Mutations in a minibinder against an archaeal citrate lyase acyl carrier protein

A phenylalanine at the start of a helix, just past a loop bearing a leucine, marked the binding site on the target, an archaeal citrate lyase acyl carrier protein (possibly a single domain of it). All structures and outcomes reported here are model predictions, plausible but untested by experiment.

Target sequence: MPDEKLVKEGVAGTDKKMDLIVTIFPGKGGIEVEVEGKDVEFFGEDIKRVTAETLKEMGIENAKVKIVERSPLDFTIRARVRAAALRAMGVEE

Starting design, 87 residues: SNLTEEEKAEVEAIKGKLKRAFVRLMKKFADADEFFREFAKSLLKMIEKRLEKGISKEIIIDLLEEYREDVDPAMQEVLDAFIEILQ

Backbone model:
């Protein structure tokens, strides 16, 4: 487990329009992302992809992620995922 | 695929107009921070993806109007330029 950076649950974002709530947990066996929300039918896979890419850029290879979304832009997804991940790493509140 | 060749040509024409407006806006707001540039770029991509999937311009406009309510005036100008092109 040399890649395990996550030590606790981390949460970021809001339930407001154009936003998302991201909850990140320590995980095993890769990055697993569950997405619910307004755009999930058409863009759920895009949201999962942006989430996984953001975590990998941070050096996180294993995580469980739950997302409740209300039509976020990609940059909003990246920002909330990054904040939640930092909190899950114990380095940010 | 759901789009005819004529519909694909229309989408490409609209995308061209959106990209030209985006370039103009980035030049107009050249001193803006990275957050503004990422917002505008993400917005452009969001519109393009919806057009490519055949989502109607009316639905896209409604979403842009929702975004407009919660952003600053420079970002509102970006949204208004894109809405005008879609109308």
């Amino acid at each position: 487990m040399p890649d395990e950076k996550l030590v606790k649950e981390g949460v970021a974002g809001t339930d407001k329009k154009m936003d998302l709530i991201v909850t990140i947990f320590p995980g095993k066996g890769g990055i697993e992302v569950e997405v619910e929300g307004k755009d999930v039918e058409f863009f759920g896979e895009d949201i999962k992809r942006v989430t996984a890419e953001t975590l990998k850029e941070m050096g996180i290879e294993n995580a469980k992620v739950k997302i409740v979304e209300r039509s976020p832009l990609d940059f909003t997804i990246r920002a909330r995922v990054r904040a939640a991940a930092l909190r899950a790493m114990g380095v940010e509140e | 695929s759901n789009l005819t060749e004529e519909e694909k040509a229309e989408v490409e024409a609209i995308k061209g107009k959106l990209k030209r407006a985006f370039v103009r806006l980035m030049k107009k707001f050249a001193d803006a921070d990275e957050f503004f540039r990422e917002f505008a770029k993400s917005l452009l991509k969001m519109i393009e993806k919806r057009l490519e999937k055949g989502i109607s311009k009316e639905i896209i406009i409604d979403l842009l109007e929702e975004y407009r309510e919660d952003v600053d005036p420079a970002m509102q100008e970006v949204l208004d330029a894109f809405i005008e092109i879609l109308q």

That phenylalanine and leucine, F75 and L73, lay against the binder's second helix. The far end of this helix and the following loop met target F43, with the acidic target residues D39 and D74 nearby. The binder's third helix faced target K17, M18 and S71. Each round mutated the working design, the best found up to that point, and was compared with it.

Round 1. I59E put a negative charge in the binder's third helix, replacing an isoleucine that had no consistent contact with the target. The predicted effect was neutral. The glutamate made no lasting contact either, which probably explains the indifference, and the starting sequence remained the working design.

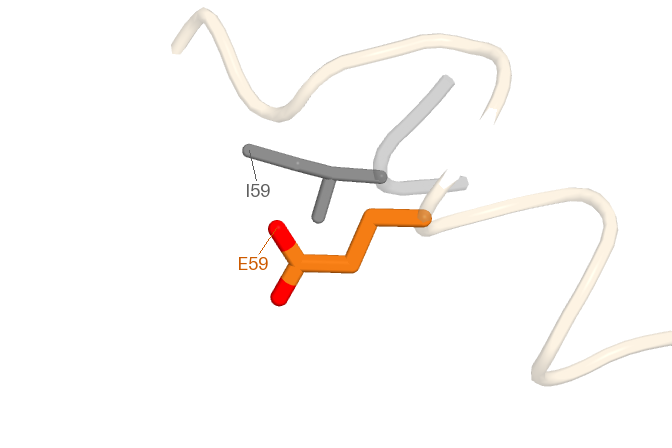
The I59E site, with no target residue near enough to draw; in all close-ups the old side chain is gray, the new one orange and target residues blue. Dashes in these pictures mark polar contacts in a single prediction; only those that persist from model to model count as bonds in the text.

Round 2. L63Q, also in the third helix, replaced a leucine that only grazed target S71. The variant ranked worse and was dropped. It could not be placed reliably on the target. So light a contact hardly explains the loss, although the leucine may also have supported the hydrophobic packing between the binder's helices.

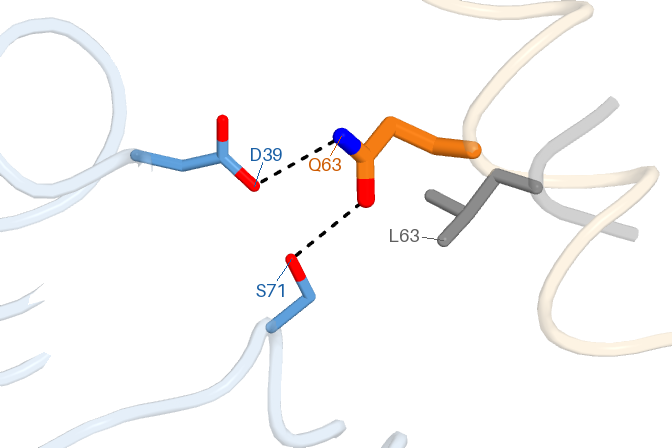
L63Q with target D39 and S71.

Round 3. E38L and F39L were made together in the second helix. Binder E38 had touched target F75 and formed a salt bridge with target R78, while binder F39 lay against target L73 and F75. The pair was predicted to boost binding and entered the working design. Both leucines contacted F75, and the links from these positions to R78 and L73 disappeared. Aliphatic side chains may have fitted well around the aromatic ring, but neither mutation could be credited separately.

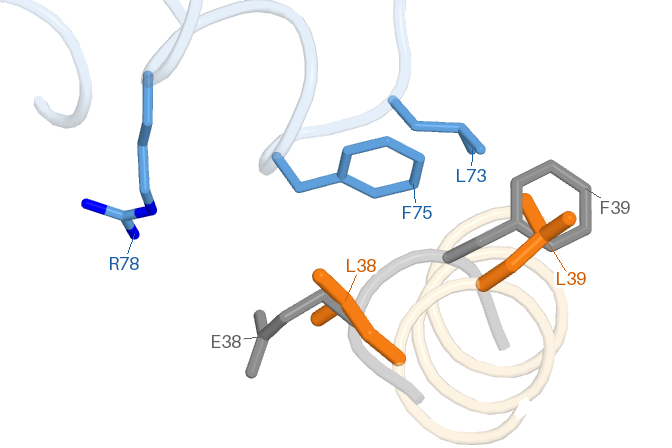
E38L and F39L with target L73, F75 and R78.

Round 4. E66M removed a third-helix glutamate that, in the working design, rested against target K17. The result was a far poorer predicted binder, and E66 was retained. No dependable binding mode emerged. Methionine could offer a similar length but no negative charge, which may have mattered beside the target's lysines.

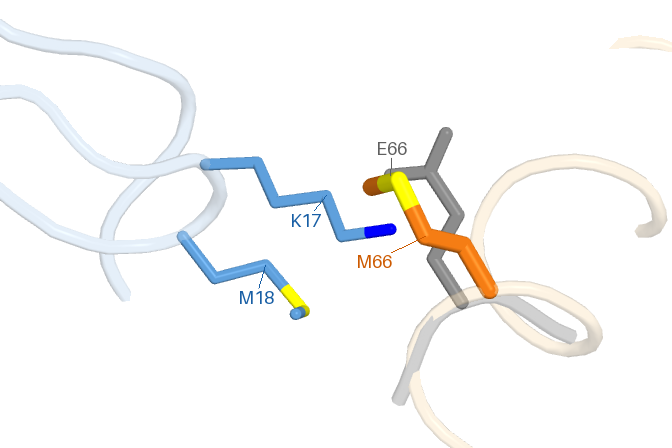
E66M, overlaid on the earlier design's pose, with target K17 and M18.

Round 5. K49R exchanged one basic residue for another in the second helix. The lysine had contacted target F43 and formed a salt bridge with target D74, while lying near the like charge of the target's own R49. The predicted effect was strongly negative, so the lysine stayed. The model found no convincing placement for the variant, and the contacts did not explain such a large response to a conservative change.

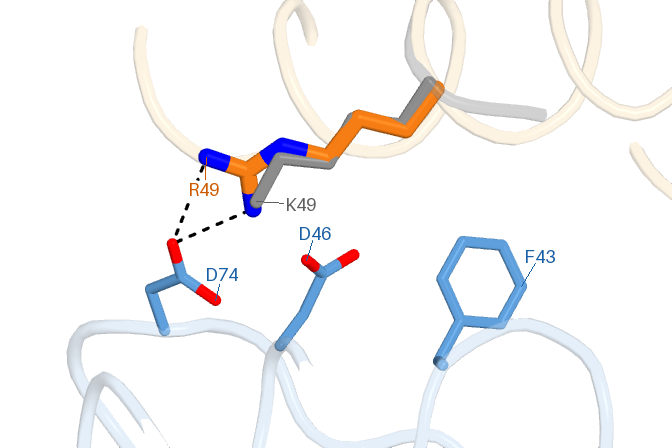
K49R with target F43, D46 and D74.

Round 6. F35W, S42W and M46I changed the second helix together. Binder F35 had touched target F75, binder S42 both L73 and F75, and binder M46 L73. This variant ranked far worse and was discarded. Its position on the target was uncertain. A tryptophan in the space of a serine could well have crowded the interface, but any of the three mutations might have been responsible.

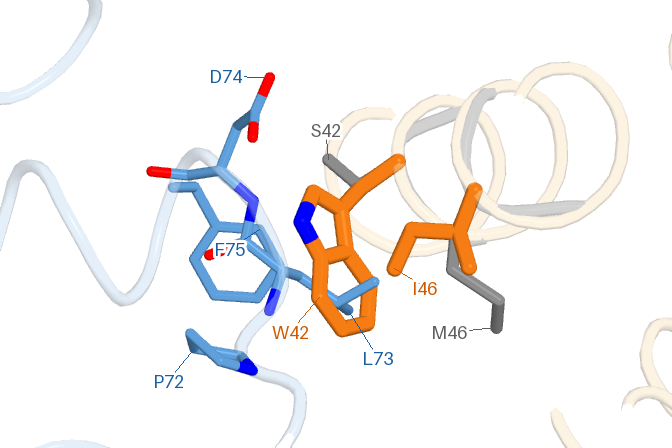
S42W and M46I, overlaid on the earlier design's pose, with target P72, L73, D74 and F75.

Round 7. L39E put an acid in place of a second-helix leucine that contacted target F75. It gave a better predicted binder, which became the working design. The glutamate still lay against F75, presumably through its methylene groups, which would leave the carboxylate free to face water. Elsewhere, binder S42 recovered a hydrogen bond to the F75 backbone seen in the starting design, and binder E69 lost its salt bridge with target K17. A small shift in how the helix sat may account for the gain.

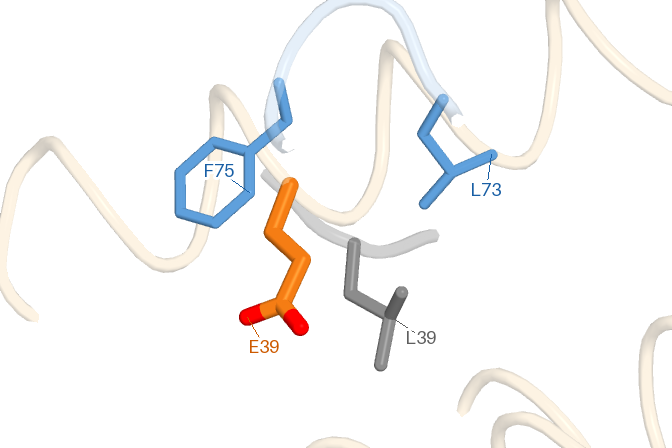
L39E with target L73 and F75.

Round 8. L43F enlarged a second-helix residue that rested on target L73. The mutation was predicted to diminish binding greatly and was not kept. No well-defined complex was obtained. The rigid ring was probably too bulky for a space that leucine already filled.

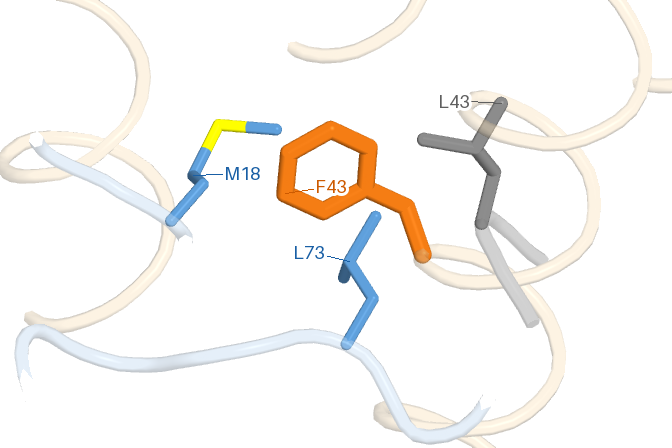
L43F with target M18 and L73.

Round 9. R50E reversed a charge near the end of the second helix, where the arginine formed a salt bridge with target D39 and lay against target F43. The variant ranked far worse, and R50 remained. The binder could no longer be positioned with certainty. A glutamate would be expected to forfeit the salt bridge and repel D39.

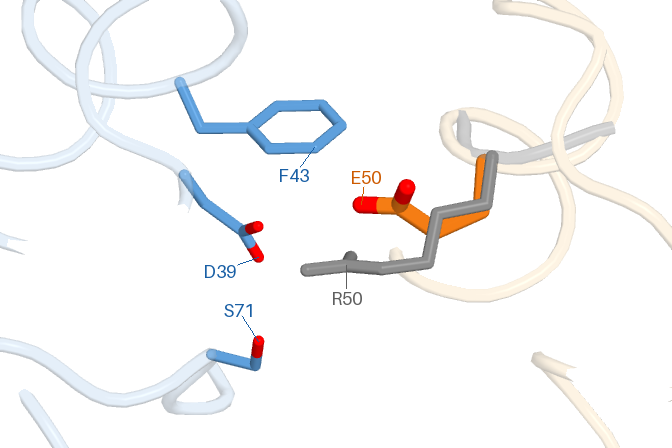
R50E, overlaid on the earlier design's pose, with target D39, F43 and S71.

Round 10. K49R was tried again, now in a design carrying E39. Here the lysine touched target F43, formed salt bridges with target D46 and D74, and remained near target R49. The predicted effect was positive, and the arginine was carried forward. It kept the F43 contact, the D74 bridge and the nearby like charge, but lacked the D46 bridge, so the contacts offered no clear reason for the gain. Only L39E separated this variant from that of round 5, suggesting that the effect depended on the surrounding sequence.

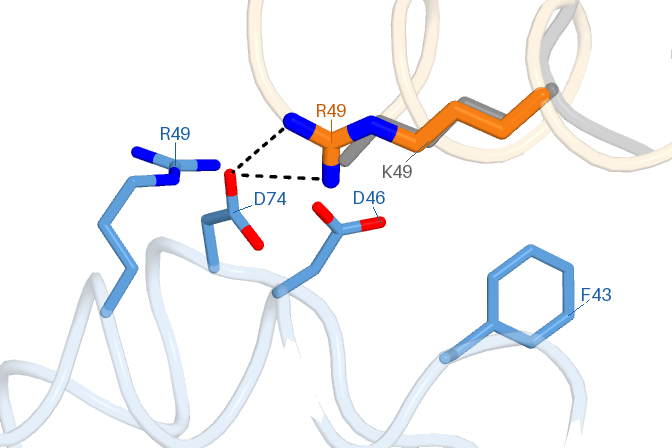
Binder K49R with target F43, D46, R49 and D74.

Round 11. E39S shortened the second-helix side chain lying against target F75. The serine variant was a much poorer predicted binder and was set aside. It had no reliable docked arrangement. Phenylalanine, leucine and glutamate had all reached F75 from this position, whereas serine was probably too short and may also have weakened the helix.

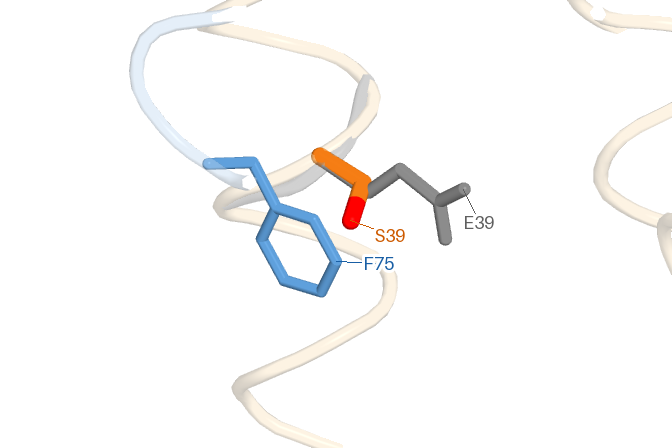
E39S, overlaid on the earlier design's pose, with target F75.

Round 12. R50E was repeated with arginine now at binder position 49. Binder R50 still paired with target D39 and touched target F43. Binding was again predicted to diminish sharply, and the working design was unchanged. The placement was uncertain once more, so the neighbouring arginine apparently could not offset an acid facing D39.

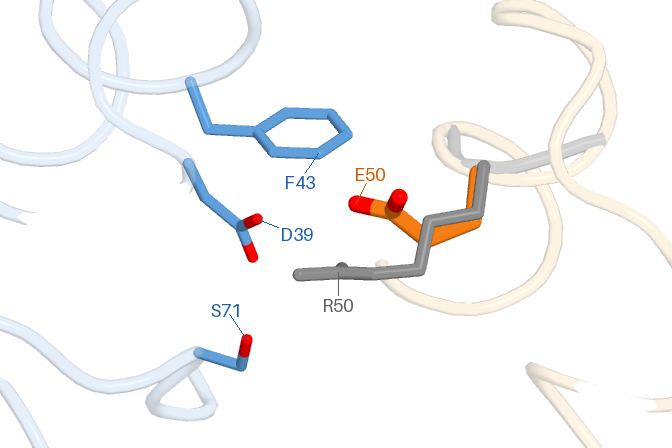
R50E in the R49-bearing binder, overlaid on the earlier design's pose, with target D39, F43 and S71.

Round 13. R49L removed the charge from binder position 49, where arginine contacted target F43 and bridged to target D74, close to target R49. The variant ranked far worse and was rejected. The leucine only brushed F43 and could form no salt bridge, although binder M46 gained a contact with target M18. Losing both reach and the pairing with D74 seemingly outweighed any relief from like-charge repulsion.

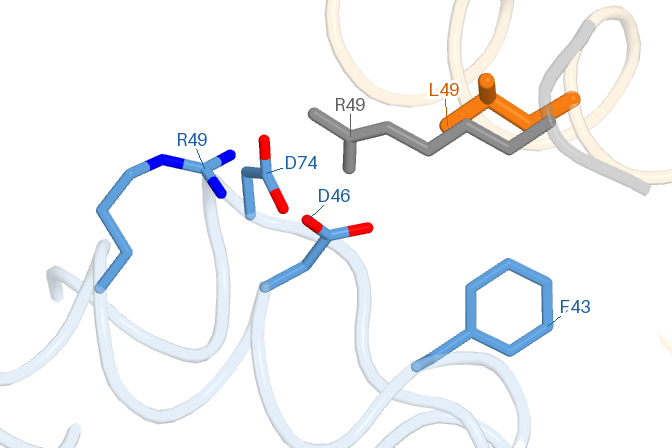
Binder R49L with target F43, D46, R49 and D74.

Round 14. F35M, M46F and R49K were combined in the second helix. Binder F35 had touched target F75, binder M46 target L73, and binder R49 target F43 and D74. The combination was predicted to boost binding and became the working design. M35 kept the F75 contact, while F46 spread across target M18, S71, P72 and L73. K49 touched F43 and formed salt bridges with both D46 and D74, and binder L63 settled against target S71. Broader coverage by the aromatic ring was a plausible cause, but no variant isolated it from the other mutations.

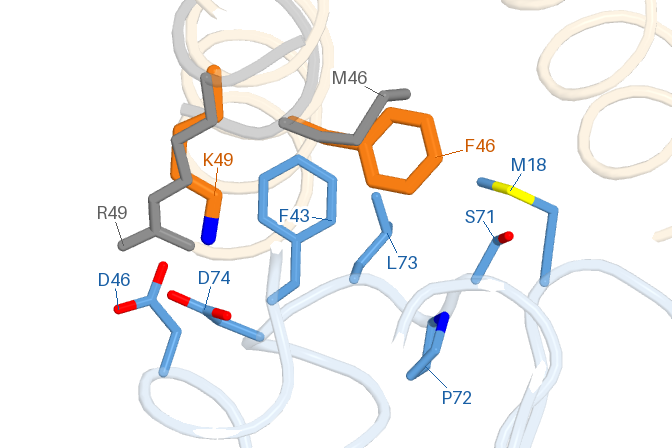
R49K and M46F with target M18, F43, D46, S71, P72, L73 and D74.

Round 15. L63I and Y67Q were made in the third helix. Binder L63 had contacted target M18 and S71, and binder Y67 target M18 and L73. Their joint predicted effect was strongly negative, and neither was kept. Both new residues still touched M18, but I63 lost S71 and Q67 lost L73. Binder D70 also lost a salt bridge with target K16. Different branching at 63 and the missing ring at 67 may have loosened this helix's fit, in proportions that could not be separated.

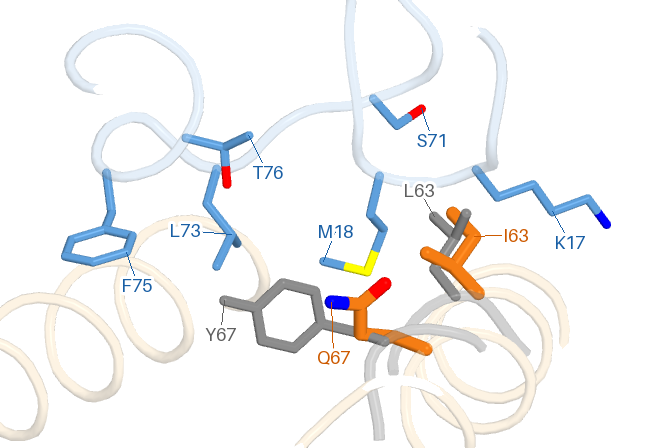
L63I and Y67Q with target K17, M18, S71, L73, F75 and T76.

Round 16. R50K kept the positive charge of the binder arginine that paired with target D39 and lay on target F43. It produced a far poorer predicted binder and was dropped. The lysine still touched F43, but hydrogen-bonded to target S71 instead of bridging to D39. Binder K49 lost its contact with target F43, and binder K53 its contact with target F42. Charge alone appeared insufficient, perhaps because the pairing required arginine's longer reach and flat guanidinium group.

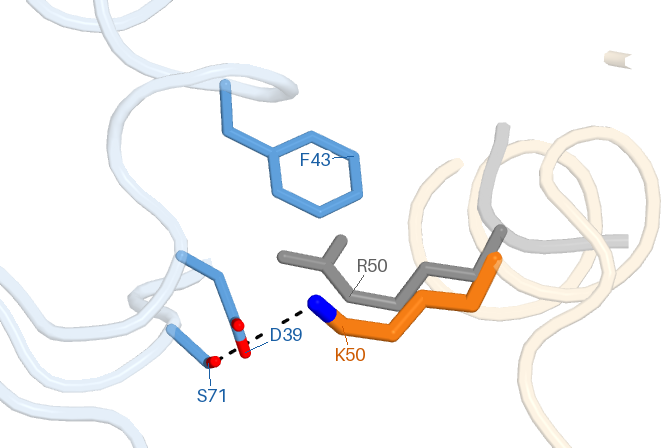
R50K with target D39, F43 and S71.

Round 17. R50Q put a neutral amide at the same position, again replacing the arginine that engaged target D39 and F43. It ranked far worse, leaving the working design as it was. No trustworthy complex was predicted. Like glutamate and lysine, glutamine probably could not reproduce the pairing with D39.

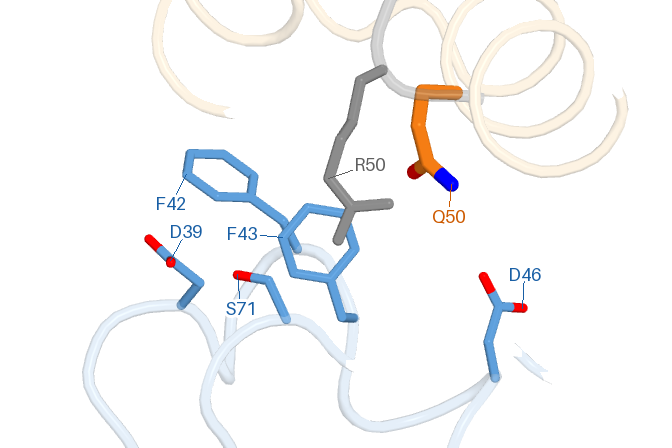
R50Q with target D39, F42, F43, D46 and S71.

The design from round 14 was the best overall. It ranked far better than the start, had a confidently predicted interface, and differed by F35M, E38L, F39E and M46F.

Final design: SNLTEEEKAEVEAIKGKLKRAFVRLMKKFADADEMFRLEAKSLLKFIEKRLEKGISKEIIIDLLEEYREDVDPAMQEVLDAFIEILQ

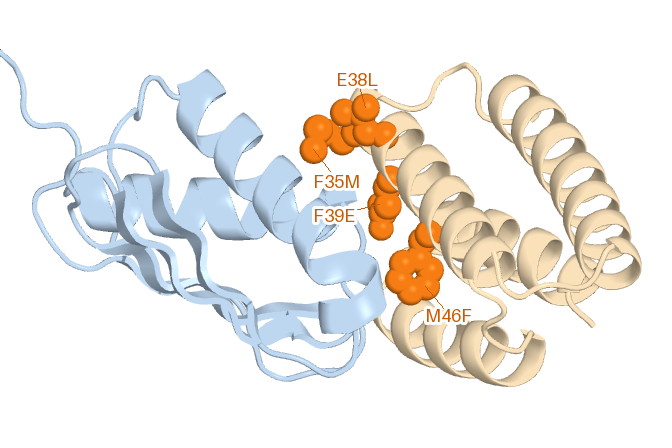
The final complex, with the target pale blue, the binder pale orange and side chains that differ from the start shown as orange spheres.

Around target F75, the predictions favored flexible side chains long enough to reach the ring: binder M35, L38 and E39, alongside a small S42 that hydrogen-bonded to the target backbone. Over the surface formed by target M18 and S71 to L73, they favored close hydrophobic coverage from binder L43, F46, L63 and Y67. Support for M35, L38 and F46 came only from combined mutations.

Around target F43 and the neighbouring acids, the predictions favored long basic side chains: arginine specifically at binder position 50 for target D39, and lysine or, depending on context, arginine at 49 for target D74. Binder K53 and I55 also covered F43 but were never varied. Acidic binder residues E66 and D70 faced target K17 and K16.

The predictions argued against every replacement tried for R50, as well as serine at 39, phenylalanine at 43, leucine at 49, glutamine at 63 and methionine at 66. They also disfavored F35W with S42W and M46I, and L63I with Y67Q.